# Side-chain replacements in a nanobody against YjcQ

The target is the YjcQ protein from Fusobacteriales.

Target sequence: MSLDTTIFRILKAIDVAYEENNFNFDETLNLKKLGISERRLILMLEQLKEKNYITGISTITSISGHIHIGINNPRLTLEGMDFLENNTTMKKAYKMLKEAKEWVPGM

Starting nanobody, numbered sequentially along the chain: EVQLVESGGGLVQPGRSLTLSCAASGFTIIFYVMGWYRQAPGKQRELVAAIFNRATEYADSVKGRFTISRDNAKNSIYLQMNSLRPEDTALYYCAAKDVITEKIYWGQGTQVTVSS

This is the structural model for those sequences.
């Protein structure tokens, strides 16, 4: 799994969930569907937040050492939206859409 | 396991409307370019409509009459077919192309017959 494809899935999932007002951390950012570990997901979220690509998600380490996720209307920033739209996987997807007439087997 | 199940086909008179549905399972449609294709007897399978994100593509022959839409919560896409003509008679297939692997999955098809 490339970094670019992982970022694509995370940003796309957050953006869709915001648009539909149905964000649920375990469903929206499902580890199996993302193909990453929990530690990797937490790192990715912290990095994306630090770069100001996402907002409304935070990590909090409890006194017991457990990591808690704070949710306050998770969404992309303008910088995050621009980054997603210029993502290689997003560009590939739009090209695939434009070429949809050519998908037919045996053409 | 990836599955696409079409429904809503039938026999309708020219000028009438029909709505096709495609329920997807085993994957999340937001990561796929989704589409409707059709194949009439003796003809090649052809694009009807496709959707990714908020962008759509339509075959020229159906523009203004057909509308593709999606419901991410139901993991489904739809095709609203208005002003149906006899030449729209075909087996209609749901298709999903993985934007990462580029693999294409096809449903079994649902028959639409437009006849007097």
């Amino acid at each position: 799994m490339s970094l670019d494809t992982t970022i694509f899935r995370i940003l796309k999932a957050i953006d869709v969930a915001y648009e539909e007002n149905n964000f649920n951390f375990d469903e929206t950012l499902n580890l199996k569907k993302l193909g990453i570990s929990e530690r990797r997901l937490i790192l990715m979220l912290e990095q994306l937040k630090e770069k100001n690509y996402i907002t409304g998600i935070s990590t909090i380490t409890s006194i017991s050492g457990h990591i808690h996720i704070g949710i306050n209307n998770p969404r992309l920033t303008l910088e995050g939206m621009d980054f997603l739209e210029n993502n290689t996987t997003m560009k590939k997807a739009y090209k695939m859409l434009k070429e949809a007439k050519e998908w037919v087997p045996g053409m | 396991e990836v599955q696409l199940v079409e429904s809503g086909g039938g026999l309708v008179q020219p000028g009438r409307s029909l709505t096709l549905s495609c329920a997807a399972s085993g994957f999340t449609i937001i990561f796929y370019v989704m589409g409707w294709y059709r194949q009439a007897p003796g003809k090649q399978r052809e694009l009807v409509a496709a959707i990714f994100n908020r962008a759509t593509e339509y075959a020229d022959s159906v523009k203004g009459r057909f509308t593709i839409s999606r419901d991410n919560a139901k993991n489904s896409i739809y095709l609203q077919m208005n002003s149906l003509r006899p030449e729209d008679t075909a087996l209609y297939y749901c298709a999903a192309k993985d934007v990462i692997t580029e693999k294409i999955y096809w449903g079994q098809g649902t028959q639409v017959t437009v006849s007097s």

All structures and binding effects described here are inferred by computation, and none has been measured.

## E102G/I104T

In the binder's CDR3, E102 lies against target K92 and M96 and forms a salt bridge with the lysine, while I104 touches target W103. With both replaced, predicted affinity is about the same, and the starting design stays. The salt bridge, the contact from 104 and binder V99's backbone hydrogen bond to K92 all go, which suggests they add little net benefit here.

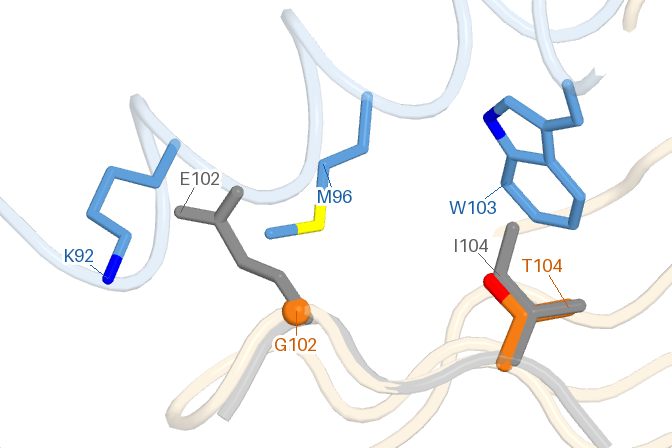
E102G/I104T beside target K92, M96 and W103, with old side chains gray, new ones orange and target residues blue. Only one of the repeated predictions is pictured each time, with dashes for its possible hydrogen bonds; the text counts only contacts that most of the models share.

## I30V/V99Y

Binder I30, in CDR1, rests on target K12, A13 and V16, and V99, in CDR3, meets target F8, A93 and M96. This variant is predicted to bind far more weakly. V30 no longer reaches A13, and although Y99 finds target T89, the backbone hydrogen bonds from binder 99 and 100 to target K92 disappear. The bulky ring may displace the loop, but either replacement could be responsible.

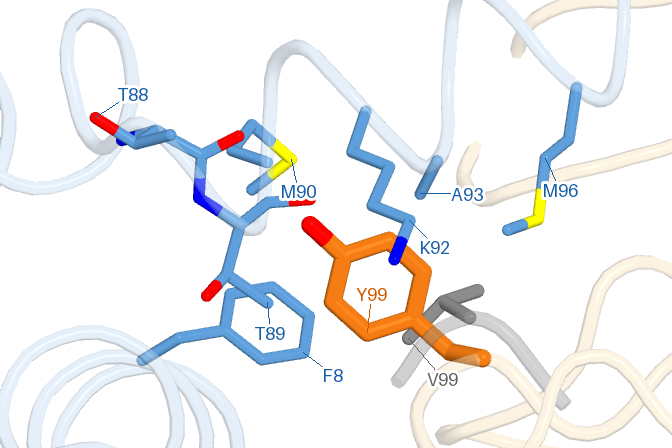
V99Y among target F8, T89, K92, A93 and M96.

## I30Y/K97R

Binder I30, over target K12, A13 and V16, now becomes tyrosine, and CDR3's K97, against target M96 and W103, becomes arginine. The modelled interface improves, making this the best design so far. Both residues keep their partners, so the contacts alone do not explain the gain. Larger side chains may simply cover those surfaces more fully.

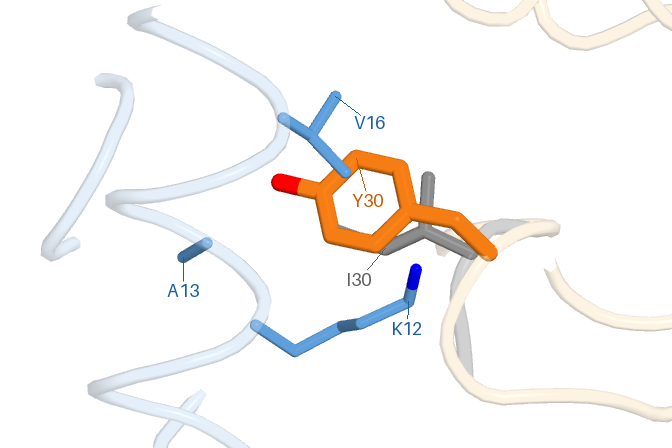
I30Y against target K12, A13 and V16.

## V33F/I100F

Binder V33, in CDR1, sits among target A93, M96, L97 and W103, while I100 touches target T5. Two phenylalanines here are expected to reduce affinity sharply. F100 adds target S2, but F33 trades A93 and W103 for target A100. Binder Y37 loses its hydrogen bond to the A100 backbone, and binder E57 its salt bridge to target K98. A ring at 33 may be wedging the surfaces apart.

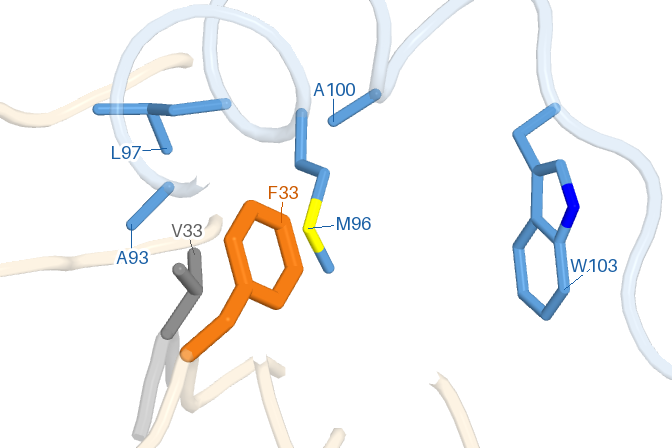
V33F with target A93, M96, L97, A100 and W103.

## F31T/V99E

The binder's F31 lies across target F8, R9 and K12, and its V99 contacts target T89, A93 and M96. The variant comes out far behind in the prediction. It cannot be placed reliably on the target, so there are no new contacts to read. Removing an aromatic ring and putting a charge by a largely nonpolar patch could each be costly.

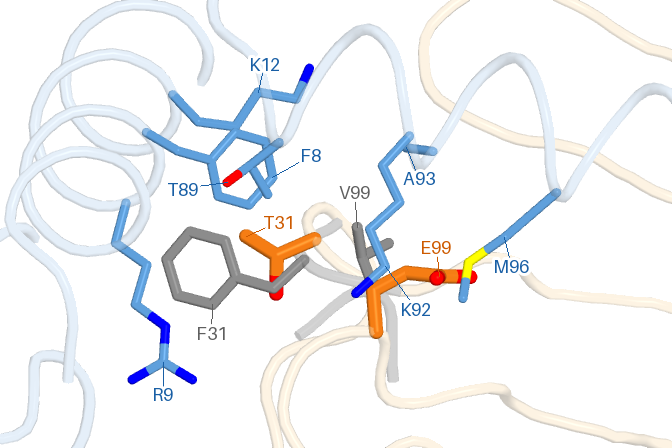
F31T/V99E laid onto the earlier design's pose, near target F8, R9, K12, A93 and M96.

## A95K/R97Y

Binder A95 has no lasting contact with the target, whereas R97 lies along target M96 and W103. The result is expected to be a weaker binder. K95 only grazes W103, and Y97 keeps M96 alone. Despite gains elsewhere, binder V33 loses both of these partners, suggesting that the pair disturbs the packing around them.

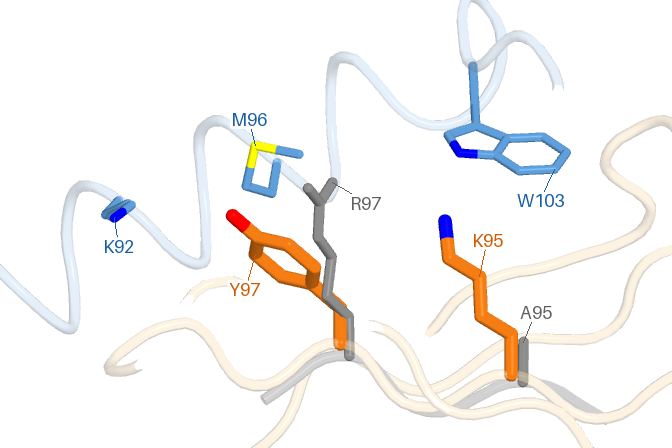
A95K/R97Y near target K92, M96 and W103.

## N53D/T56S

In CDR2, binder N53 hydrogen-bonds to target K12 and Y94, and T56 just brushes target L97. This pair is predicted to bind more tightly and is carried forward. D53 forms a salt bridge with K12, keeps the Y94 hydrogen bond and adds contact with target M90. S56 remains marginal, so the new charge pair is the likelier cause, though this variant does not isolate it.

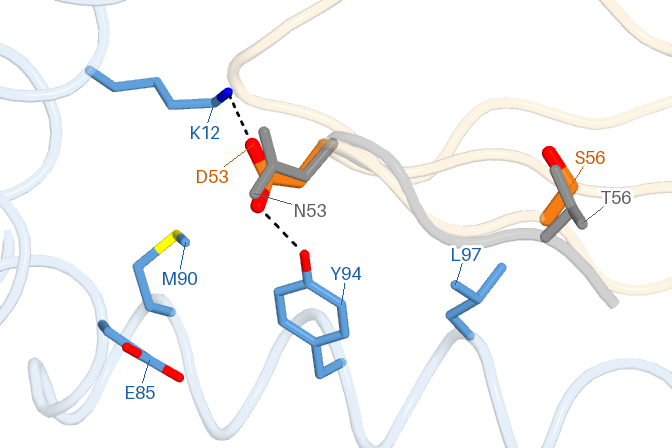
N53D/T56S with target K12, M90, Y94 and L97.

## A55Y/V99S

Binder A55 touches target Y94, and V99 sits against target T89, K92, A93 and M96. The prediction is essentially level, so neither replacement is kept. Y55 finds no additional partner, while S99 hydrogen-bonds to the T89 backbone and retains most of valine's neighbours. That bond may offset the lost backbone bond to K92.

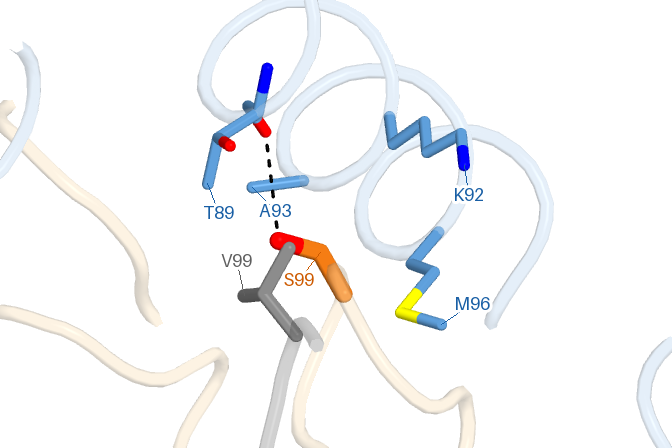
V99S beside target T89, K92, A93 and M96.

## V33Y/D53E

At this point binder V33 contacts target A93 and L97, and D53 links target K12 and Y94. The modelled interface deteriorates badly. Y33 exchanges A93 for target M96, and E53 holds the salt bridge but loses the Y94 hydrogen bond. A ring again looks too large for 33, and glutamate may be too long to serve both partners.

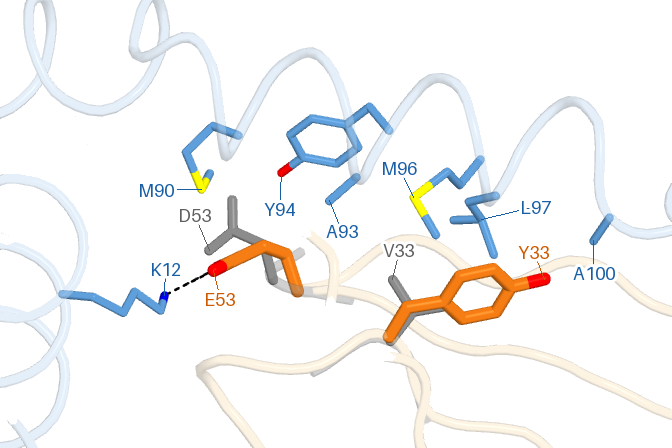
V33Y/D53E among target K12, A93, Y94, M96 and L97.

## Y30S/S56N

Binder Y30 covers target K12, A13 and V16, while S56 scarcely reaches target L97. These replacements are expected to give a much weaker binder. S30 only skims K12 and V16, and N56 is as peripheral as the serine was. Uncovering that stretch of target helix is the most plausible cost.

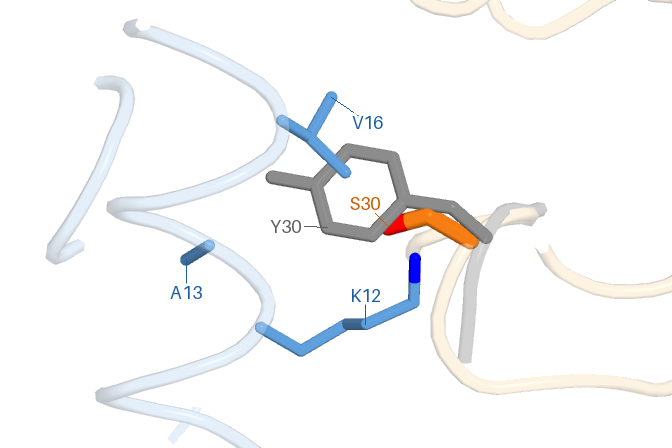
Y30S over target K12, A13 and V16.

## T28Y/F52W

Binder T28 lightly touches target K33, and CDR2's F52 nestles among target F8, M90, A93, Y94 and L97. The variant is predicted to bind more weakly. Y28 gains hydrogen bonds to target E27 and W52 adds target K12, but binder D53 loses its packing against K12, and binder V99 its packing against target K92 and M96. The larger residues may gain contacts at their neighbours' expense.

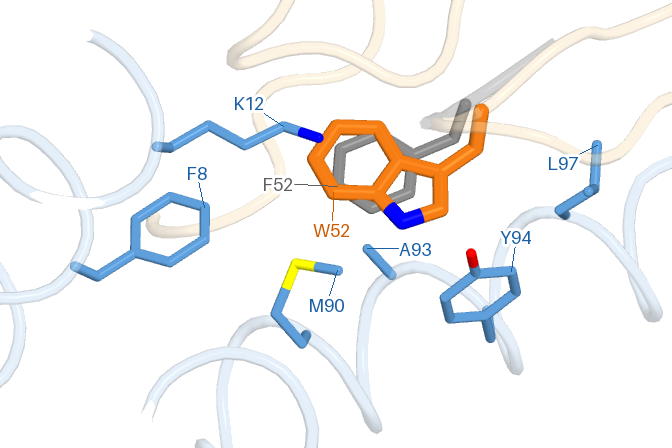
F52W surrounded by target F8, K12, M90, A93, Y94 and L97.

## T28E/F31Q

Binder T28, at the fringe by target K33, changes along with F31, which rests on target F8, R9 and K12. The pair is expected to reduce affinity greatly. E28 makes a salt bridge with K33, but Q31 retains only a glancing contact with R9. A peripheral charge pair apparently cannot make up for the aromatic packing.

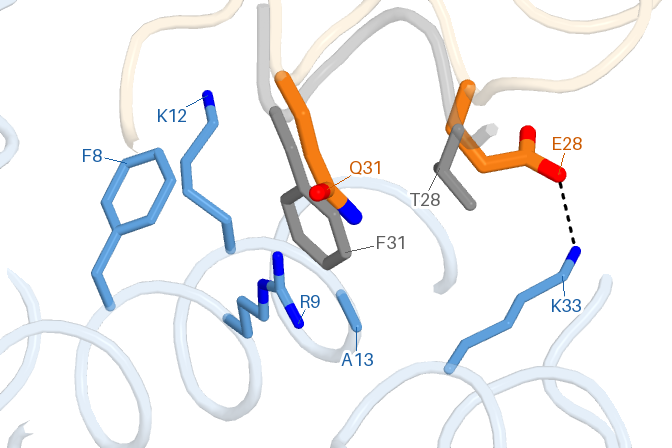
T28E/F31Q with target F8, R9, K12 and K33.

## D53N/D98G

Binder D53, paired with target K12, reverts to asparagine, and D98, which hardly touches target M96, becomes glycine. This variant falls far behind in the prediction. N53 hydrogen-bonds to target K12 and Y94 without a salt bridge, and binder I100 loses its backbone bond to target K92. This fits a role for the charge at 53, although glycine could also loosen CDR3.

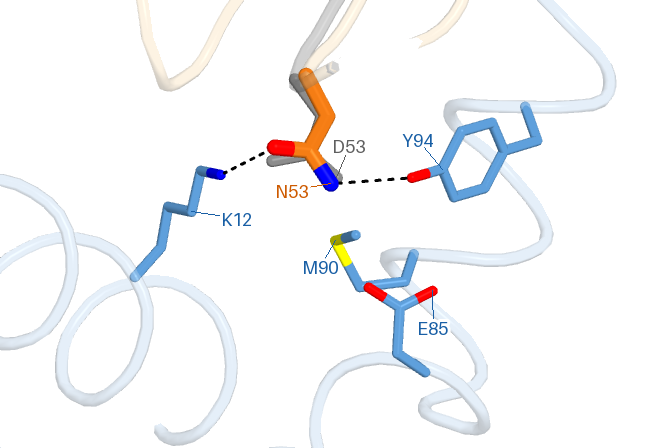
D53N beside target K12, M90 and Y94.

## F52L/Y58F

Binder F52 spans target F8, M90, A93, Y94 and L97, while Y58 only brushes target K101. Predicted binding is much weaker. L52 misses F8, binder D53 packs less fully, and binder R54 loses a salt bridge to target D15. With F58 still marginal, the likelier explanation is that leucine underfills the site.

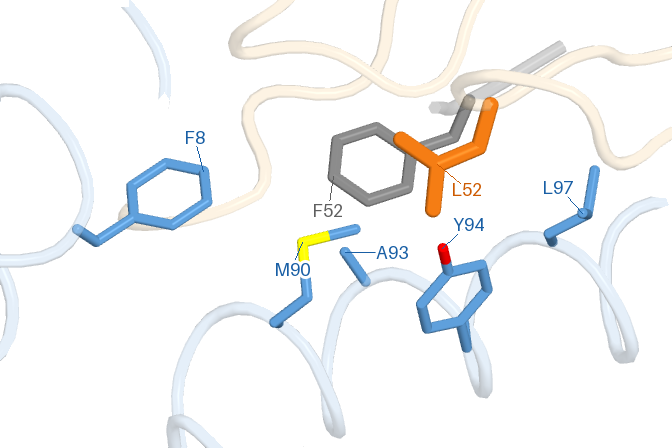
F52L among target F8, M90, A93, Y94 and L97.

## T28N/Y30I

Binder T28 grazes target K33, and Y30, over target K12, A13 and V16, returns to isoleucine. The modelled interface deteriorates. N28 makes no consistent contact, and I30 reaches only V16. This supports the idea that tyrosine covers the helix better, though position 28 may contribute too.

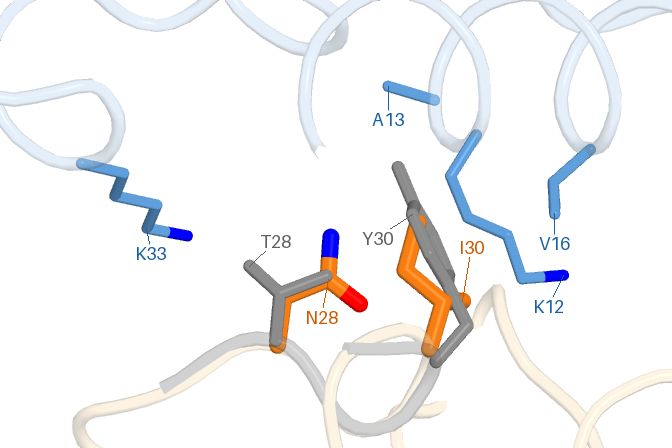
T28N/Y30I near target K12, A13, V16 and K33.

## V33L/I100D

Binder V33 contacts target A93 and L97, and I100 touches target T5 while its backbone bonds to target K92. The replacements are expected to enhance affinity, and both are kept. L33 lies against target M96 and L97. D100 preserves the backbone bond and adds hydrogen bonds to target S2 and T5. Leucine may fit where rigid rings do not, and aspartate plausibly suits the hydroxyls near the target's N terminus, but their shares cannot be separated.

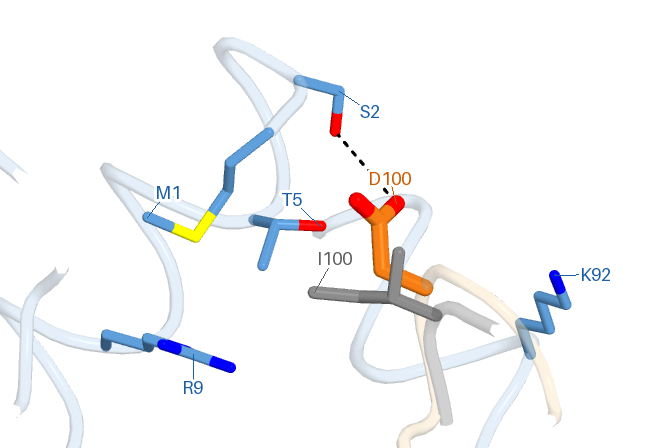
I100D with target S2, T5, R9 and K92.

## What YjcQ wants from a binder

The best design overall carries I30Y/V33L/N53D/T56S/K97R/I100D and is predicted to bind far more tightly than the starting nanobody.

Final sequence: EVQLVESGGGLVQPGRSLTLSCAASGFTIYFYLMGWYRQAPGKQRELVAAIFDRASEYADSVKGRFTISRDNAKNSIYLQMNSLRPEDTALYYCAARDVDTEKIYWGQGTQVTVSS

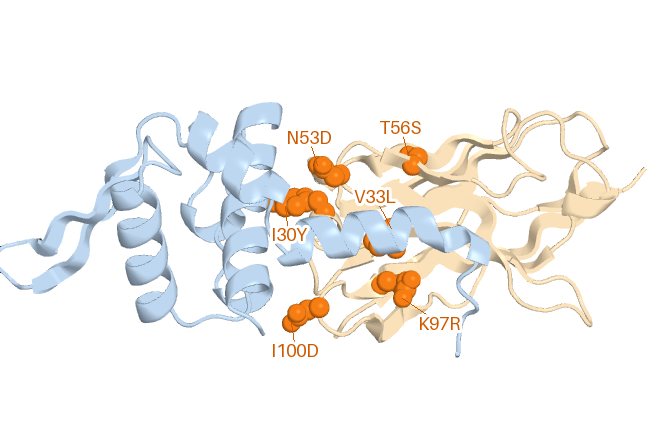
The final complex, with the target pale blue, the binder pale orange and side chains that differ from the start as orange spheres.

Because replacements come in pairs, preferences at single positions remain inferences. The predictions favor three aromatic binder residues: Y30 over target K12, A13 and V16, F31 against target F8 and R9, and F52 among target F8, M90, A93 and Y94. They also favor an aliphatic residue at binder 33 facing target M96 and L97, arginine at 97 along target M96 and W103, and a small residue at 99.

Among polar contacts, they favor aspartate at binder 53, where it reaches both target K12 and Y94, and at binder 100, by target S2 and T5. The salt bridge from binder E102 seems dispensable.

On the binder, the predictions argue against shrinking 30, making 31 polar, putting rings at 33 or 97, exchanging F52 for leucine or tryptophan, lengthening the acid at 53, and placing tyrosine or glutamate at 99. Extra bonds from position 28 do not appear to compensate for disturbing the central packing.